# Recognizing a mixed surface on ribonuclease VapC

The site considered here, on the bacterial ribonuclease VapC, poses a problem of mixed chemistry. Methionines, prolines and phenylalanines lie beside charged and amide side chains, so a partner must cover nonpolar surface without stranding polar groups away from water.

Target sequence: MILLDTDVVSAMMAPTPPKSVIDWLNRQDTVALYLSTITMAEIGYGLWVLPDGKRRRYLAERFDRFVADGFEQRVLDFDRRAAMLYAEVMGERRAMGRPLAVLDDQIASIARAHRLSVATRNVRDFEHCGVDLVNPFESQGR

Starting minibinder, 65 residues: MSEEKKRLIEELAKYYSKGDSFKEFFKKGGPPTIIEIMLMAFFGLTEEELEIFKEKAKEYLKKRE

Predicted starting complex, target first:
């Protein structure tokens, strides 16, 4: 059971996703993949800042369809339990001098609340958050 | 289906079939895979066009032997 970080989702949306990401995704069962509302917010804002026009609307529609068809009930909120874990995750990282960005702490807290691994390009960003990590961008694909 | 769409499907099939794990893609039955969902969502393939993609991808996989 794996929560996809925003950089993985962004790569999936590219015209030519990295070959390692395609290979990794092809080994996964679709029902084992999760998104967070944090990633939806980040992608949504990235689309918002594009020039208003047909391309922005096209990408927004395609992303909405991707979420609806691919994840249905597997889009996880930053809920009360994740909010409680947020303090512990950030506190532990600050104690070692490696504070998280707020959105990464929220993603890590969601994953920890649901006992999910996190798939990310930047495994170092999520080290010591109490979650298992996988990097789909590496060719040795675990 | 337009000629432009036919070329897109051919290019996608060639690109996606280069993956080391693509053989596993065809070994799974049942509901759509995440790759299929990506192709339909981000390239606008219909279910029929997706089947054409799969046939072309099988051809490229055989050529790689």
């Amino acid at each position: 059971m794996i929560l996809l970080d925003t950089d993985v989702v962004s790569a999936m949306m590219a015209p030519t996703p990295p070959k390692s990401v395609i290979d990794w995704l092809n080994r996964q069962d679709t029902v084992a993949l999760y998104l967070s509302t944090i990633t939806m917010a980040e992608i949504g804002y990235g689309l918002w800042v594009l020039p208003d026009g047909k391309r922005r609307r096209y990408l927004a529609e395609r992303f909405d369809r991707f979420v609806a068809d691919g994840f249905e009930q597997r889009v996880l909120d930053f809920d009360r339990r994740a909010a409680m874990l947020y303090a512990e995750v950030m506190g532990e990282r600050r104690a070692m001098g490696r504070p998280l960005a707020v959105l990464d702490d929220q993603i890590a807290s969601i994953a920890r609340a649901h006992r999910l691994s996190v798939a990310t390009r930047n495994v170092r960003d999520f080290e010591h958050c109490g979650v298992d990590l996988v990097n789909p961008f590496e060719s040795q694909g675990r | 289906m337009s000629e432009e769409k036919k070329r897109l499907i051919e290019e996608l099939a060639k690109y996606y079939s280069k993956g080391d794990s693509f053989k596993e893609f065809f070994k799974k039955g049942g509901p759509p895979t995440i790759i299929e969902i990506m192709l339909m969502a981000f390239f606008g393939l219909t279910e029929e066009e997706l089947e054409i993609f799969k046939e072309k991808a099988k051809e490229y996989l055989k050529k790689r032997e």

All structures and binding outcomes described here were computed by a predictive model, not measured. Each variant was made from the current lead, the best design up to that point. Swaps always refer to the binder, and target residues are identified as such.

## 1. I37V and G44D

The predicted grip of the I37V/G44D variant neither tightened nor loosened. In helix 3, the smaller valine still met target F66, D69 and G70. In the following loop, D44 formed salt bridges with target R62 and R65, but without net benefit. The starting design remained the current lead.

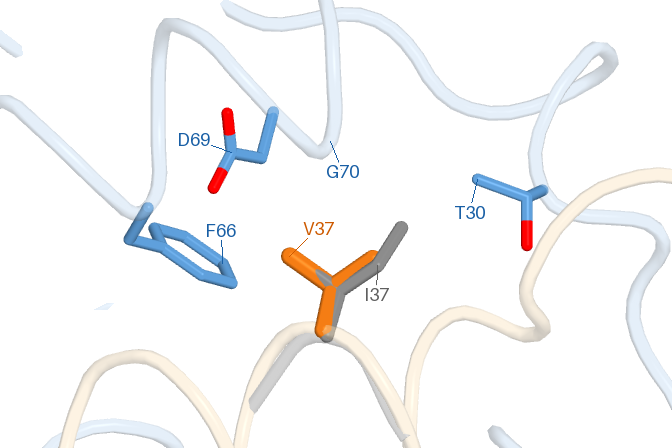
I37V beside target T30, F66, D69 and G70, with the old side chain gray, the new one orange and target residues blue. Each close-up shows one of several predicted models, with close polar atoms joined by dashes; only those that persist from model to model count as bonds in the text.

## 2. G19A and I35V

Per the model, G19A with I35V probably enhanced recognition of the target. The new methyl group at loop position 19 rested against target I22, while V35 in helix 3 gave up that residue and kept target L25 and N26. The swaps may have complemented each other, and both were carried forward.

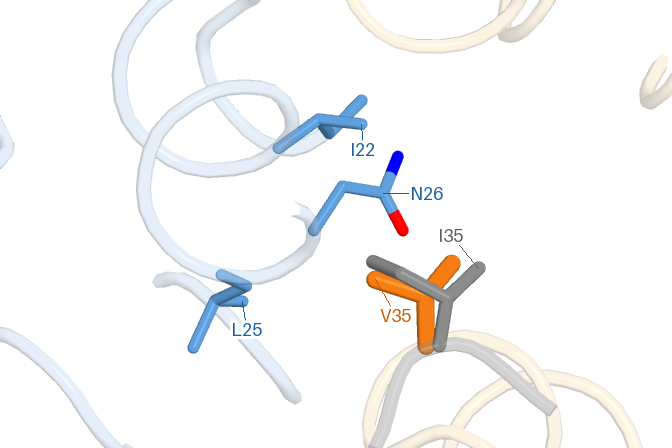
I35V with target I22, L25 and N26.

## 3. F22M

F22M was predicted to leave the binder better able to bind, and it was kept. The phenylalanine in helix 2 had leaned on target I22, whereas methionine only grazed target I22 and N26. Elsewhere, binder F42 gained contact with target M12, suggesting an indirect benefit through the seating of helix 3.

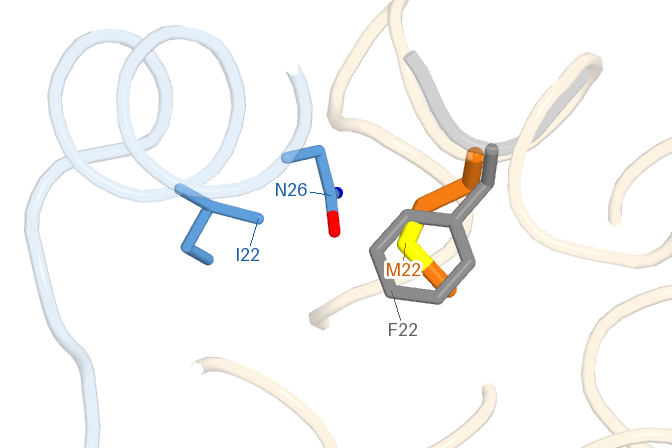
F22M near target I22 and N26.

## 4. K28N

With K28N, the computed grip stayed about the same. Neither lysine nor asparagine at this loop position made lasting contact with the target, and the swap was not retained.

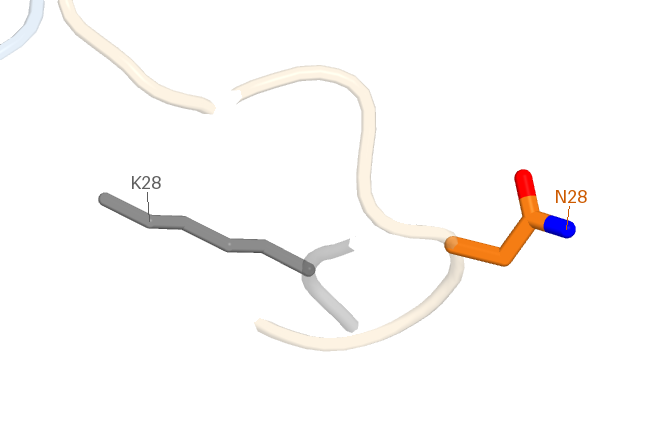
K28N, with the old binder overlaid on the new pose and no target residue near enough to draw.

## 5. D20K, I34L and A41V

Together, D20K, I34L and A41V probably impaired recognition, according to the model, and were dropped. K20 removed a like-charge pairing with target D23, and V41 reached target R62 and R65. However, leucine at position 34 in helix 3 lost target L25 and L33 while gaining target T30 and G70. Its different branching may have suited this hydrophobic patch less well.

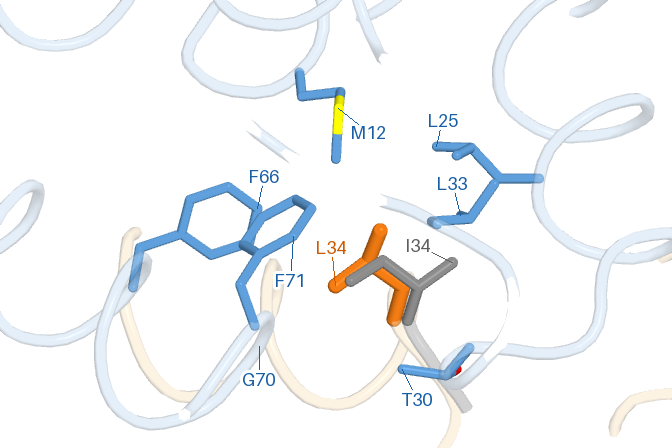
I34L among target M12, L25, L33, F66 and F71.

## 6. G29R, P32R and K63E

The G29R/P32R/K63E variant was expected to bind better and became the current lead. The contacts offered little explanation: R29 in the loop and E63 in helix 4 had no stable target partners, and R32 only brushed target T30, where proline had made a backbone hydrogen bond. Binder K28 gained a hydrogen bond to the target N26 backbone, while binder Y15 lost one to that of target T16.

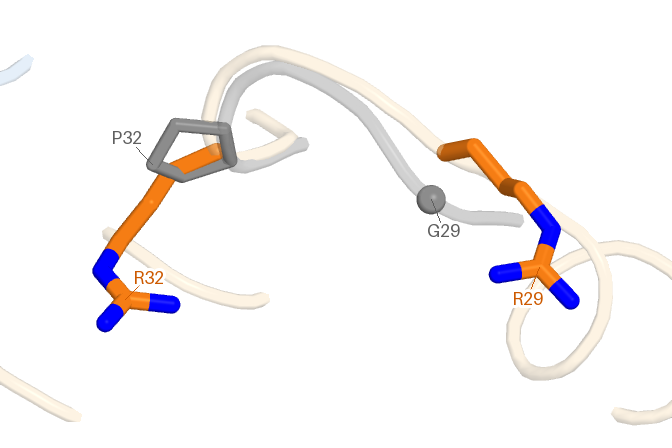
P32R and G29R, with no target residue close enough to show.

## 7. L12F, Y15W and K18E

With L12F, Y15W and K18E, all in helix 1, the modelled grip loosened. F12 settled against target P15, and E18 formed a salt bridge with target K19. Tryptophan, however, traded the tyrosine's packing against target P17 and I22 for target K19, which perhaps outweighed those gains. The set was discarded.

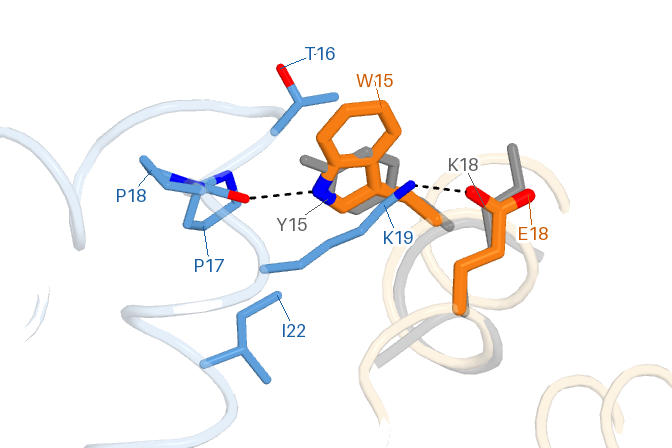
Y15W and K18E beside target T16, P17, P18, K19 and I22.

## 8. A19G, I37T and M38Y

Per the model, A19G, I37T and M38Y probably impaired recognition severely, and none was kept. G19 lost target I22, and T37 lost target G70. M38 had spanned target M12 and L25, but tyrosine left the latter for target M13 and F66. A rigid, hydroxyl-bearing ring may fit poorly where a flexible chain lay, though its effect was not isolated.

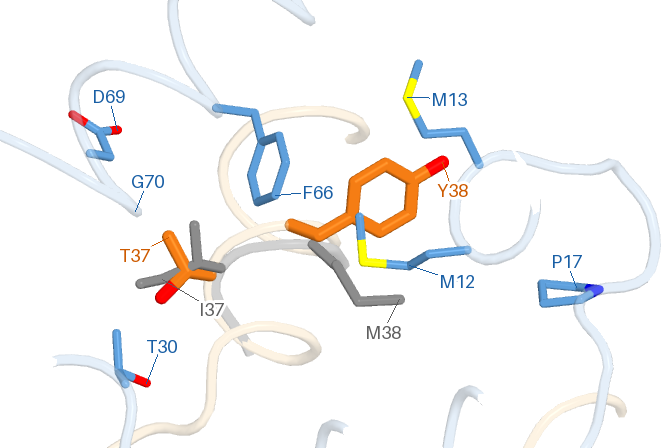
M38Y and I37T with target M12, M13, F66, D69 and G70.

## 9. F25R, I37L and F42Y

The F25R/I37L/F42Y variant was predicted to be far less able to bind and was set aside. F42 in helix 3 had nestled among target M12, M13, R62, F63 and F66. Tyrosine kept only target M13 of these and shifted toward target P15 and L59, possibly because its hydroxyl resisted burial. L37 also lost target G70, while R25 added a hydrogen bond to the target N26 backbone.

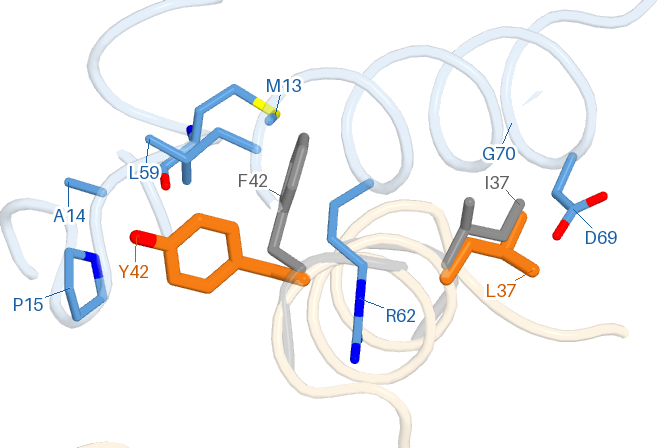
F42Y and I37L near target M13, P15, L59, R62, D69 and G70.

## 10. M22T and I34Y

The computed grip of the M22T/I34Y variant loosened sharply, so the current lead stood. Position 22 had little contact to lose. Y34 found new hydrogen bonds, to target R74 and the target L33 backbone, but abandoned target M12 and F66. Polar contacts apparently could not replace the isoleucine's buried surface.

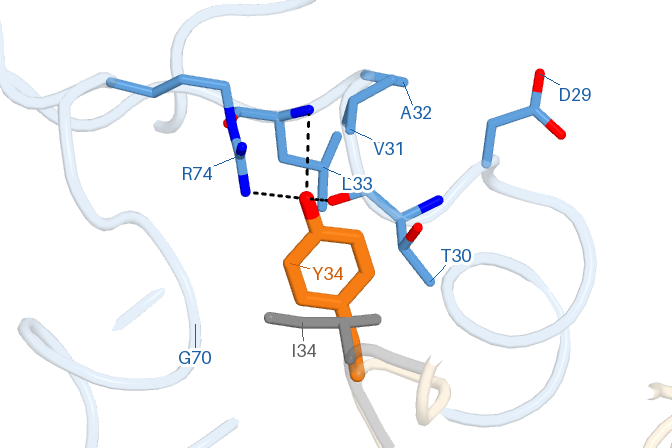
I34Y beside target T30, L33, G70 and R74.

## 11. F42E

F42E alone probably weakened recognition greatly, in the model's estimate, and was rejected. Of the target cluster around the phenyl ring, glutamate retained only M13, and binder I34 lost target F66 as well. The likely cost was twofold: lost aromatic packing and a charge placed against nonpolar surface.

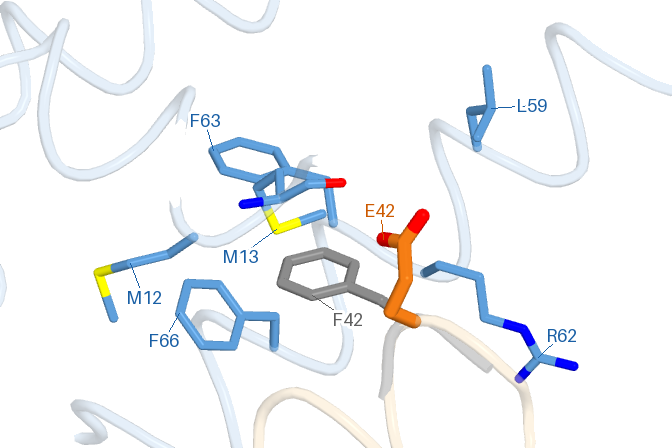
F42E among target M12, M13, L59, R62, F63 and F66.

## 12. Y15F and F43Q

Y15F with F43Q was expected to leave the binder about as able to bind as before. F15 lost the hydrogen bond to the target P17 backbone but still covered target T16, P17 and I22. Q43 only skimmed target P15, against which phenylalanine had rested. Both the hydroxyl at 15 and the ring at 43 thus seemed dispensable, although neither swap was adopted.

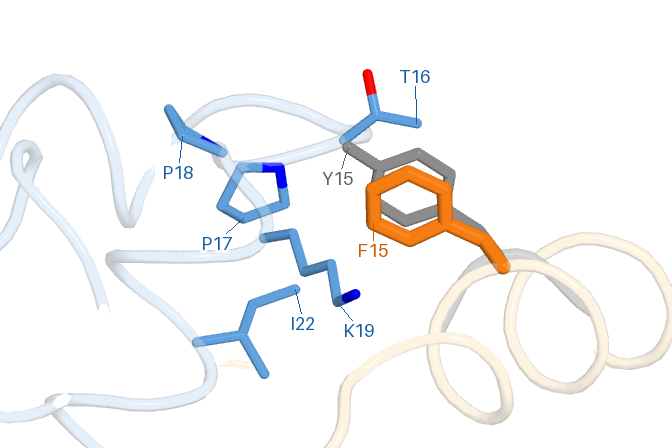
Y15F with target T16, P17, P18, K19 and I22.

## 13. S21G, T33S and E47P

With S21G, T33S and E47P, the predicted grip slackened, and the swaps were dropped. S21 in helix 2 had hydrogen-bonded to target D23 and N26, whereas glycine kept only a backbone bond to the former. Position 33 stayed marginal and position 47 remained off the interface. Losing the serine hydroxyl was a plausible cause, though glycine and proline can also destabilize helices.

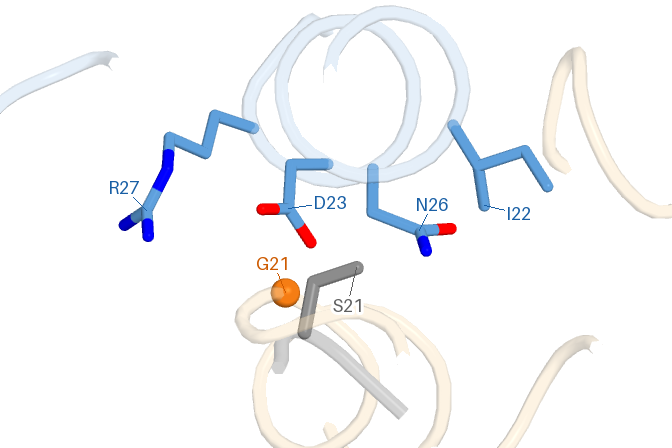
S21G near target I22, D23, N26 and R27.

## 14. L12N, K28L and V35L

According to the model, L12N, K28L and V35L probably harmed recognition badly, and none survived. N12 stayed peripheral, and L28 could not make the lysine's hydrogen bond to target N26. L35 exchanged target L25 and N26 for target I22, while binder F25 and I34 also lost contacts. The longer leucine may have disturbed its neighbours.

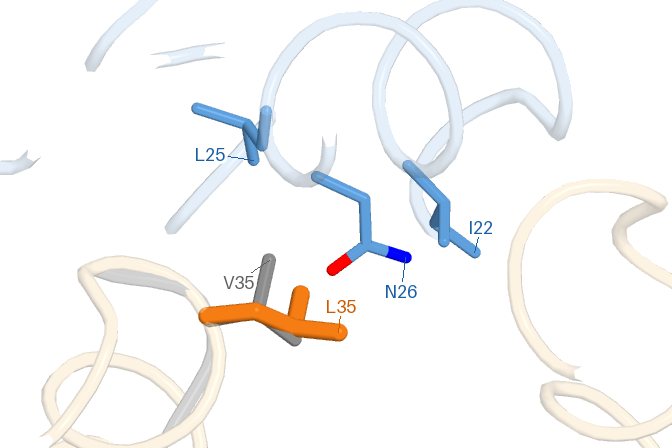
V35L with target I22, L25 and N26.

## 15. R32N

R32N was predicted to leave the binder less able to bind, so arginine stayed. Both loop residues made only glancing contact with target T30, and the contacts did not explain the difference.

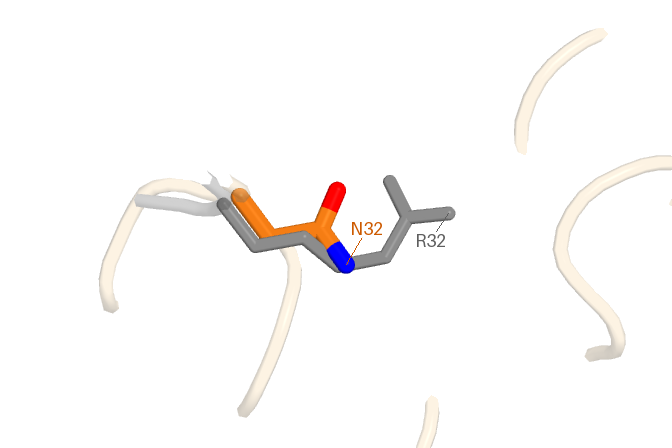
R32N, with no target residue within drawing distance.

## 16. A19D and R32P

The modelled grip of the A19D/R32P variant loosened greatly, and it was discarded. D19 formed a salt bridge with target K19 but surrendered target I22, and binder Y15 and Y16 both lost packing against target P17. The carboxylate may have disrupted this nonpolar cluster. P32 remained at the fringe of target T30, yet variant 15 suggested that removing arginine could also have contributed.

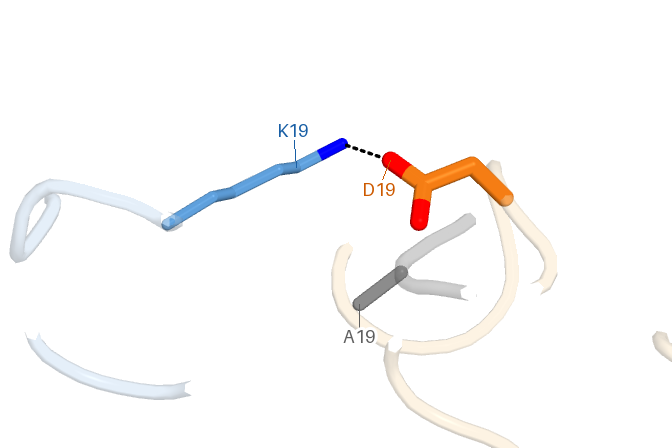
A19D and target K19, with the old binder overlaid on the new pose.

## 17. K18E, E24L and F26L

Per the model, K18E, E24L and F26L probably enhanced recognition, and all were retained. E18 turned a glancing encounter between two lysines into a salt bridge with target K19. In helix 2, L24 replaced a salt bridge to target R27 with packing against it, while position 26 stayed clear of the target. K18E had also appeared in the poorer variant 7, so no single swap could claim the gain.

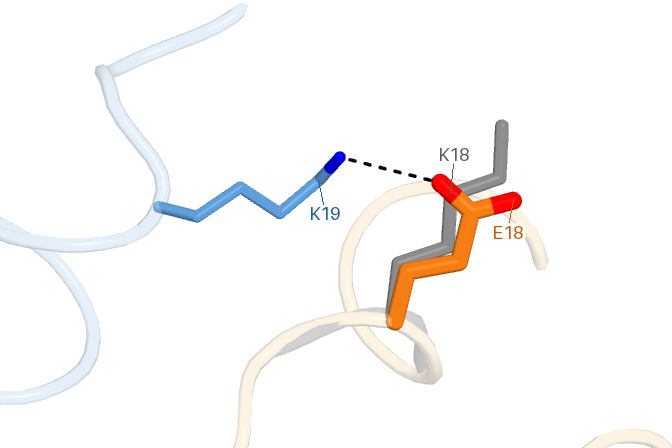
K18E beside target K19.

## The resulting design and the site's preferences

Variant 17 was the best overall, carrying K18E, A19 in place of glycine, F22M, E24L, F26L, G29R, P32R, I35V and K63E. It was predicted to bind far better than the starting design, with a confidently modelled interface.

Final sequence: MSEEKKRLIEELAKYYSEADSMKLFLKKRGPRTIVEIMLMAFFGLTEEELEIFKEKAKEYLKERE

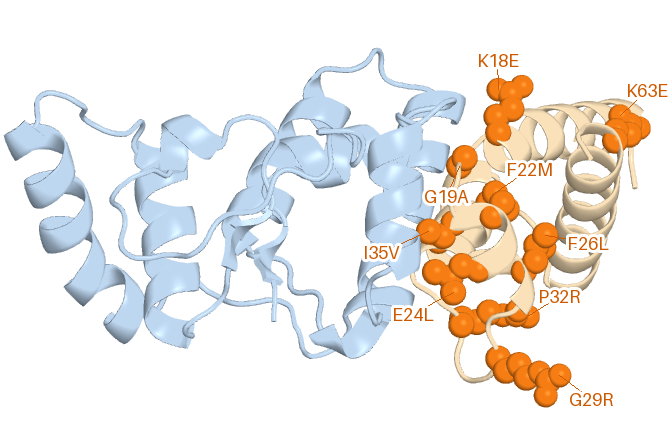
The final complex, with the target pale blue, the binder pale orange and side chains that differ from the start as orange spheres.

The predictions favored a hydrophobic face on helix 3, with I34, V35, M38 and F42 covering the patch around target M12, L25 and F66. A second nonpolar cluster, around target P17 and I22, suited tyrosine or phenylalanine at binder position 15 and alanine at 19. At the polar edge, the best design used S21 to bond with target D23 and N26, and E18 to pair with target K19. Methionine at 22 and arginine at 32 were also preferred, despite little direct contact.

The predictions argued most directly against glutamate at 42 and asparagine at 32. Combined swaps also cautioned against tyrosine at 34, 38 or 42, leucine at 34 or 35, tryptophan at 15, aspartate at 19 and glycine at 21. New hydrogen bonds and salt bridges did not rescue variants that had lost central nonpolar packing.